# Mutating a nanobody against an HTH cro/C1-type domain

The surface this nanobody covered was a mostly helical patch of an HTH cro/C1-type domain-containing protein. It combined nonpolar side chains, a short loop with accessible backbone, and a number of acidic and basic residues.

Target sequence: MKRQVDYTWRVAELMAAAGMHNSTDLIPRLAERGIQLSRPQVYRVVHQRPERVSLQMMAALCDIFGCGVEDLITVTASDVRRKRASSAAATSPAPNVVQLNKSVRPRRARVLSDDD

Starting nanobody: EVQLVESGGGLVQAGGSLRLFCAASGFEFGVYARAWLRQAPGKRREWVAYISVLGDALYADSVRDRFTISRDNAKNTVSLQMNSLKPEDTAIYFCAAARYGSSALARIESIYSHWGQGTQVTVSS

Computed backbone of the complex, before any changes:
């Protein structure tokens, strides 16, 4: 039995709920918690779905927003039958075609290099 | 300092409805997960409902389908709509907030760091 697992990164929604409308509003809040990000870096954290974040970043975001880890990231999972089921509205999570019929890791390109 | 104040309690006949409100102040940033708990005379306080910062709700089995928790983050309020009330719903109802919310731990009192003073709900036969 195969499992397809995906996630939704919800930081932008939390910012809206907290009344923060610009990604740079996070910079001083993260700095108070020992995390220094440039404007492009914080933009990516808010608007681009990261594949990797440090646990310290997760904790800082929880403290800033007053939320739990499950509010930052929502997990979905299902037993697989066919891969194109994800084509409809779920295209945002995976461009992989490929994480699909043969498996969720059909090629290396799904990944970025690394991050600090 | 964070303060929570409940309102809307009162006396209602069995089968009736009541809406509780919880106003919060003193949050600098963040909106926290919120919950309602209740304590009937002579009993331990029990969890009733939980709502996450983004509006996802959970309910105790005894109130599921009769109670609805909702939140308005712009006004920093949470409400509990209680329908089809029964005498066993008689209790002091408390509003609570958890800075680091968890749906898995919503039933556990120790996750809630801030509490209101409670409002009495009495359901007569």

Every structure and binding outcome here was predicted by computer, not measured. Numbering runs sequentially along each chain and follows no antibody scheme.

At the start, the binder's CDR1 lay against target Met20, Arg29 and Gly66. CDR2 covered target Arg10, Glu13, Leu14, Cys67 and Asp71, while CDR3 made polar contacts with target Asp63, Cys67 and Glu70. Each variant was built on, and compared with, the best design so far, called the working design.

## Phe29→Asn + Val31→Ile

With these CDR1 mutations, the modelled complex seemed more tightly bound. Binder Val31 had only grazed the target, whereas Ile31 rested on target Ala17 and Ala18 and made a backbone hydrogen bond with Phe65. Small alanines plausibly left room for the larger side chain.

Asn29 gave up the phenylalanine's packing against target Met20 and Arg29, the pose shifted, and binder Tyr32 stopped packing against target Gly66. This comparison alone could not divide the credit. Both mutations were carried forward.

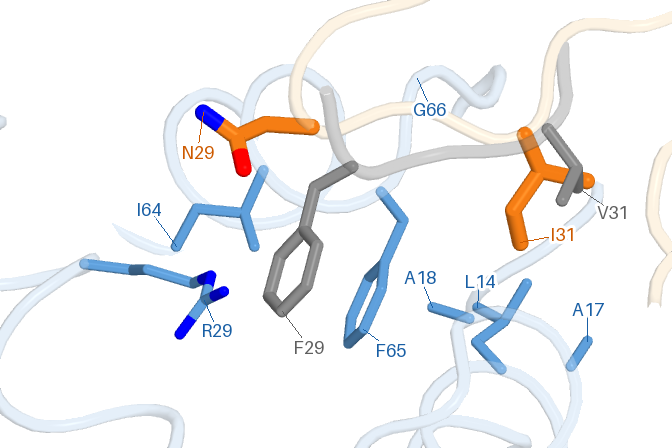
Phe29→Asn + Val31→Ile, with old side chains in gray, new ones in orange, and target residues including Ala17, Ala18, Arg29 and Phe65 in blue. Only one of the repeated predictions is pictured each time, with dashes for its possible hydrogen bonds; some don't hold up in repeat predictions, and the text doesn't count them.

## Arg99→Asn

The predicted verdict on Arg99→Asn was a large loss. In CDR3, Arg99 had formed a salt bridge with target Asp63, hydrogen-bonded to that residue's backbone and leaned on Gly66. Asparagine kept only the backbone hydrogen bond to target Cys67. The short, neutral side chain removed a like-charge pairing with target Arg33, but apparently sacrificed much more. Arg99 stayed.

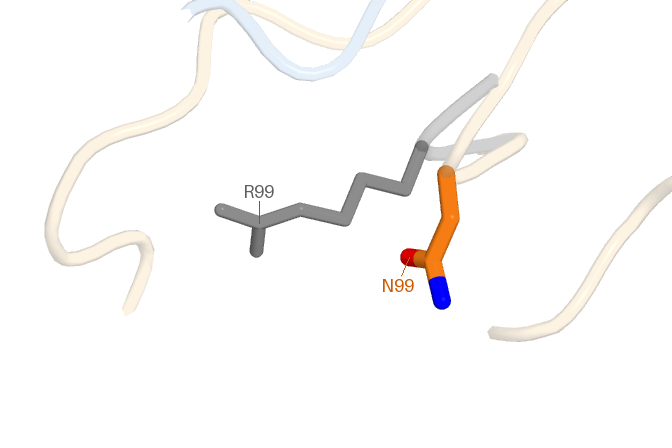
Arg99→Asn, with the old binder overlaid on the new pose.

## Ile31→Leu + Leu54→Gln

Predicted binding after these mutations was far worse than that of the working design. No reliable pose emerged, so there were no new contacts to interpret. Leucine changed the branching of the CDR1 residue facing target Ala17 and Ala18, and glutamine made the CDR2 residue facing target Arg10, Glu13 and Leu14 polar. Either could have been responsible, and neither was kept.

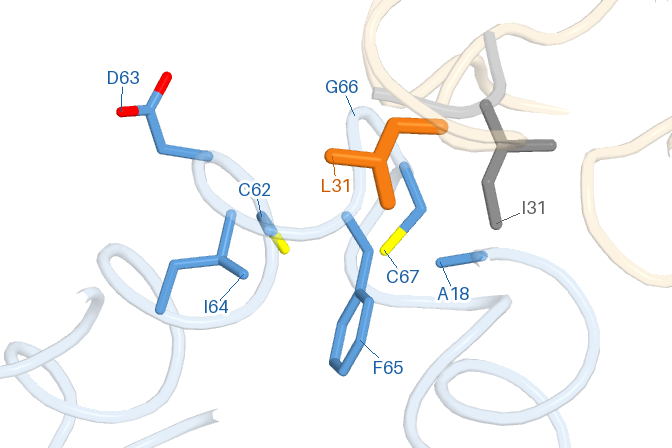
Ile31→Leu, with the variant placed on the earlier design's pose near target Ala18 and Cys62 through Cys67.

## Gly101→Ala + Ser103→Gly

So here was the deal with this CDR3 variant: it was predicted to bind far worse. Gly103 kept a backbone hydrogen bond to target Glu70 but lacked serine's side-chain bond, while Ala101 made only glancing contacts.

The pose moved, exchanging backbone bonds from binder Tyr32 and Arg99 to target Gly66 and Cys67 for bonds from binder Tyr100 and Ser102 to target Gly66 and Glu70. The missing hydroxyl or altered loop flexibility might explain the loss. The pair was dropped.

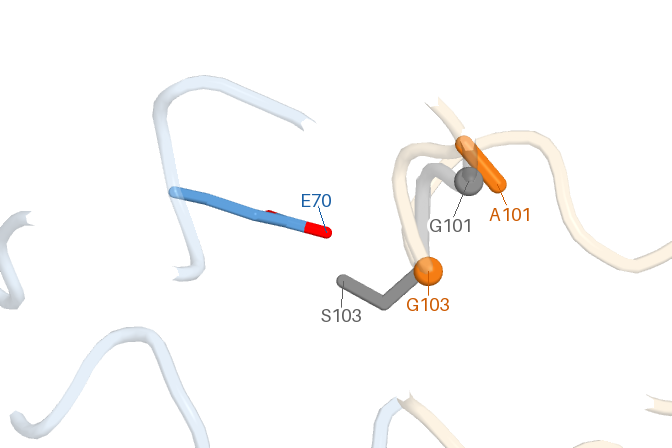
Gly101→Ala + Ser103→Gly near target Glu70, with the old binder overlaid on the new pose.

## Arg99→Lys

Arg99→Lys had essentially no effect on predicted binding. Lysine retained the salt bridge to target Asp63, the packing against Gly66 and the backbone bond to Cys67. It lost both the bond to the backbone of target Asp63 and the close approach to target Arg33. Alongside the asparagine result, this suggested that reach and positive charge mattered most. The working design kept arginine.

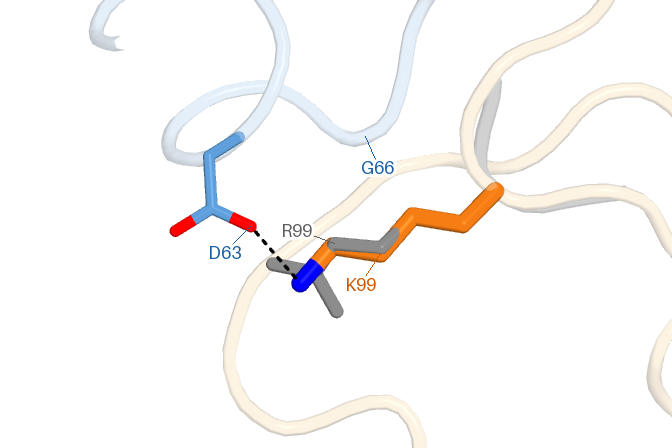
Arg99→Lys beside target Asp63 and Gly66.

## Ile31→Val

With Ile31→Val, the modelled complex seemed more loosely bound. Valine still sat on target Ala17 and Ala18 and kept the backbone bond to Phe65, so the contacts alone did not explain the difference. Isoleucine's extra carbon may have filled the space better. This reversal isolated a benefit from Ile31, which stayed.

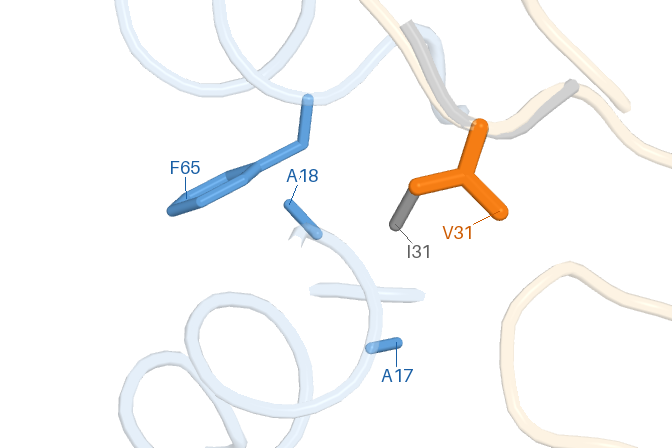
Ile31→Val near target Ala17, Ala18 and Phe65, with the old binder overlaid on the new pose.

## Leu54→Asn

For Leu54→Asn, the computed verdict was a large loss. Leucine had nestled against target Arg10, Glu13 and Leu14, but asparagine held only Arg10. Charged residues have nonpolar stems, and these, together with target Leu14, probably made a seat better suited to leucine than to an amide. Leu54 was retained.

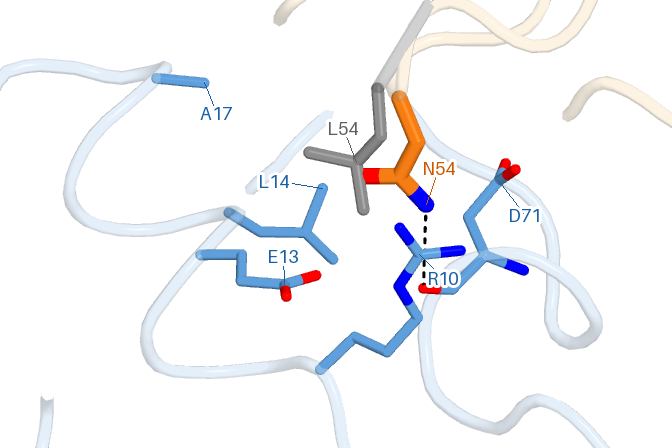
Leu54→Asn among target Arg10, Glu13, Leu14, Ala17 and Asp71.

## Leu105→Arg

Predicted binding after Leu105→Arg was better than that of the working design. Neither residue at this CDR3 position touched the target consistently. Elsewhere, binder Arg99 gained packing against target Asp63, Val53 lost its packing against target Leu14, and Asp56 lost its salt bridge to target Arg10.

Those changes offered no clear explanation, although the added positive charge may have suited the site's acidic residues. Arg105 joined the working design.

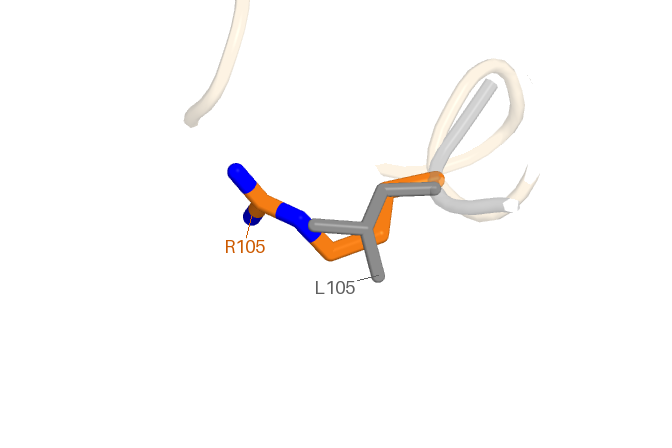
Close-up of the binder's Leu105→Arg mutation.

## Asn29→Phe

The deal with Asn29→Phe was that predicted binding fell sharply. Asparagine had only brushed target Gly66. The restored phenylalanine skimmed target Arg29 and Ile64 without recovering its original packing. The pose shifted, and binder Asp56 regained its salt bridge to target Arg10. In this background, the ring perhaps added bulk without finding a good seat. Asn29 stayed.

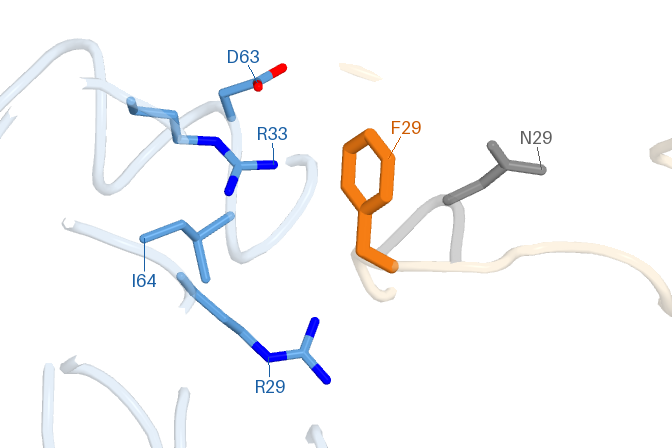
Asn29→Phe near target Arg29, Arg33, Asp63 and Ile64, with the old binder overlaid on the new pose.

## Ala98→Glu + Gly101→Val

These CDR3 mutations greatly weakened predicted binding. Glu98 lost alanine's faint contact with target Gly66, and Val101 only grazed target Gly68 and Asp71. In the shifted pose, binder Asp56 paired with target Arg10 and binder Arg99 moved away from target Arg33, but Arg99 also lost its packing against target Asp63 and its backbone bond to Cys67. Added bulk or negative charge may have displaced the loop. Neither mutation was kept.

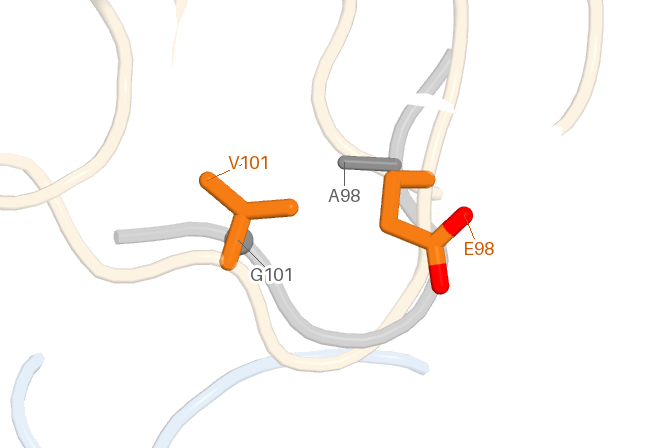
Ala98→Glu + Gly101→Val, with the old binder overlaid on the new pose.

## Ala33→Ser + Ser102→Arg

With this pair, the modelled complex seemed much more loosely bound. In CDR3, Arg102 pressed against target Glu70, which serine had hardly reached. However, Ser33 in CDR1 lost alanine's light contact with target Gly66, the pose moved, and binder Tyr32 lost its backbone bond to that glycine. That disruption possibly outweighed the new contact. The pair was discarded.

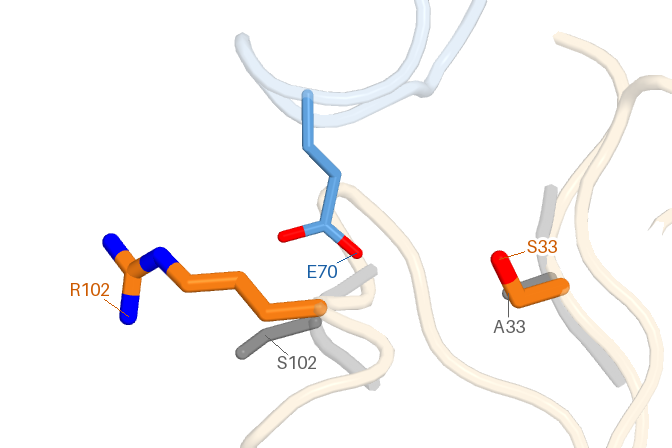
Ala33→Ser + Ser102→Arg, shown with target Glu70.

## Val53→Pro

The predicted verdict on Val53→Pro was neutral. Like valine, proline lay against target Cys67 and Asp71, although the pose shifted and binder Asp56 regained its salt bridge to target Arg10. This CDR2 position apparently tolerated another compact, nonpolar residue. The working design was unchanged.

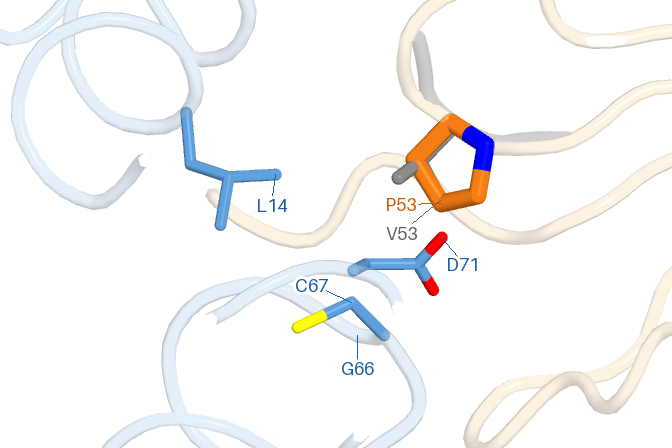
Val53→Pro near target Leu14, Gly66, Cys67 and Asp71.

## Asn29→Tyr + Val53→Ala

After these mutations, computed binding was better than that of the working design. Unlike asparagine, Tyr29 settled against target Ala18, Met20 and Arg29, where a ring could cover nonpolar atoms and the arginine's stem. Ala53 traded valine's packing for light contacts.

As the pose shifted, binder Glu28 gained a salt bridge to target Arg29, Ile31 reached target Leu14, and framework Asn73 met target Ala17. Since phenylalanine at 29 had fared badly, the tyrosine hydroxyl, the room made by Ala53, or both may have mattered. Both mutations were carried forward.

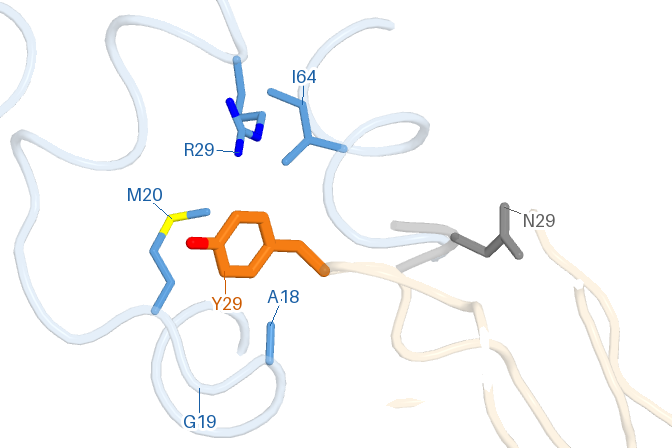
Asn29→Tyr near target Ala18, Met20 and Arg29, with the old binder overlaid on the new pose.

## Tyr50→Ile + Ala104→Ser

Here was the deal with this variant: it was expected to bind far worse. Tyr50 in CDR2 had lightly touched target Glu70, while Ile50 made no lasting contact. Neither did alanine or serine at 104 in CDR3. Yet binder Ser103 lost its hydrogen bonding to target Glu70, suggesting that one or both original residues had helped position it. The pair was dropped.

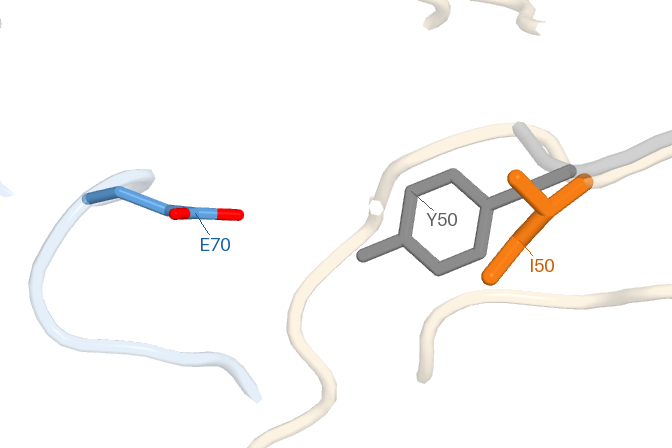
Tyr50→Ile near target Glu70.

## Tyr29→Phe + Ser52→Gly

These mutations greatly weakened predicted binding. Phe29 covered target Ala18, Met20 and Arg29 as tyrosine had, and Gly52 grazed target Asp71 as serine had. The pose shifted, but the contacts did not explain the loss. The missing tyrosine hydroxyl and a looser CDR2 were both possible causes. Neither mutation was kept.

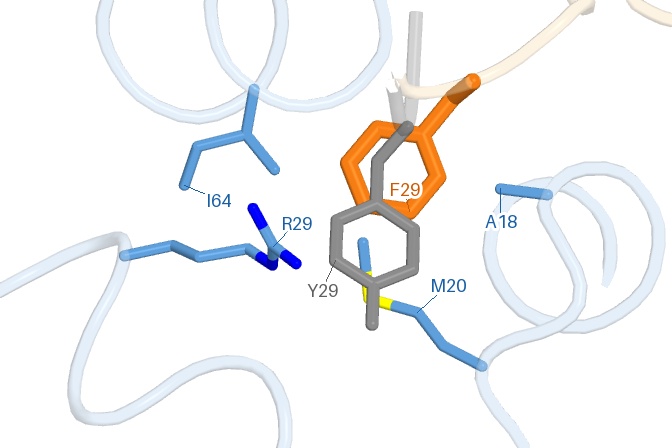
Tyr29→Phe near target Ala18, Met20, Arg29 and Ile64, with the old binder overlaid on the new pose.

## Phe29→Tyr + Val31→Ile + Val53→Ala + Leu105→Arg

The best design carried these four net mutations. It was predicted to bind far better than the starting nanobody, with a confidently modelled interface.

Final sequence: EVQLVESGGGLVQAGGSLRLFCAASGFEYGIYARAWLRQAPGKRREWVAYISALGDALYADSVRDRFTISRDNAKNTVSLQMNSLKPEDTAIYFCAAARYGSSARARIESIYSHWGQGTQVTVSS

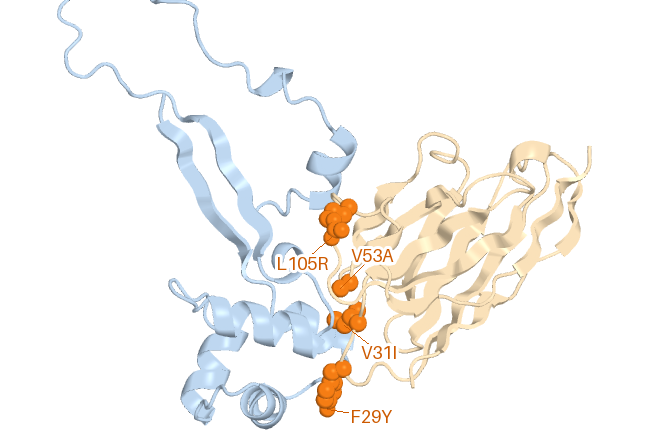
The final complex, with the target in pale blue, the binder in pale orange, and side chains that differ from the start as orange spheres.

## What this target wanted

The predictions favored nonpolar packing from binder Ile31 against target Leu14, Ala17 and Ala18, and from binder Leu54 against target Arg10, Glu13 and Leu14. Binder Tyr29, over target Ala18, Met20 and Arg29, was favored together with a small Ala53.

In CDR3, they favored a long, positive side chain at 99 for target Asp63, with arginine and lysine about equal. Arg105 helped without a steady contact. The best model also kept binder Tyr100 against target Cys62 and Asp63, binder Ser103 bonded to target Glu70, and backbone bonds from binder 31, 32 and 99 to target Phe65, Gly66 and Cys67.

The predictions disfavored asparagine at binder 54 or 99, valine at 31, and phenylalanine replacing Asn29 alongside Val53. Variants that enlarged Gly101, broke those backbone bonds or disturbed Ser103 also fared poorly, though all carried paired mutations, so the individual culprits remained uncertain.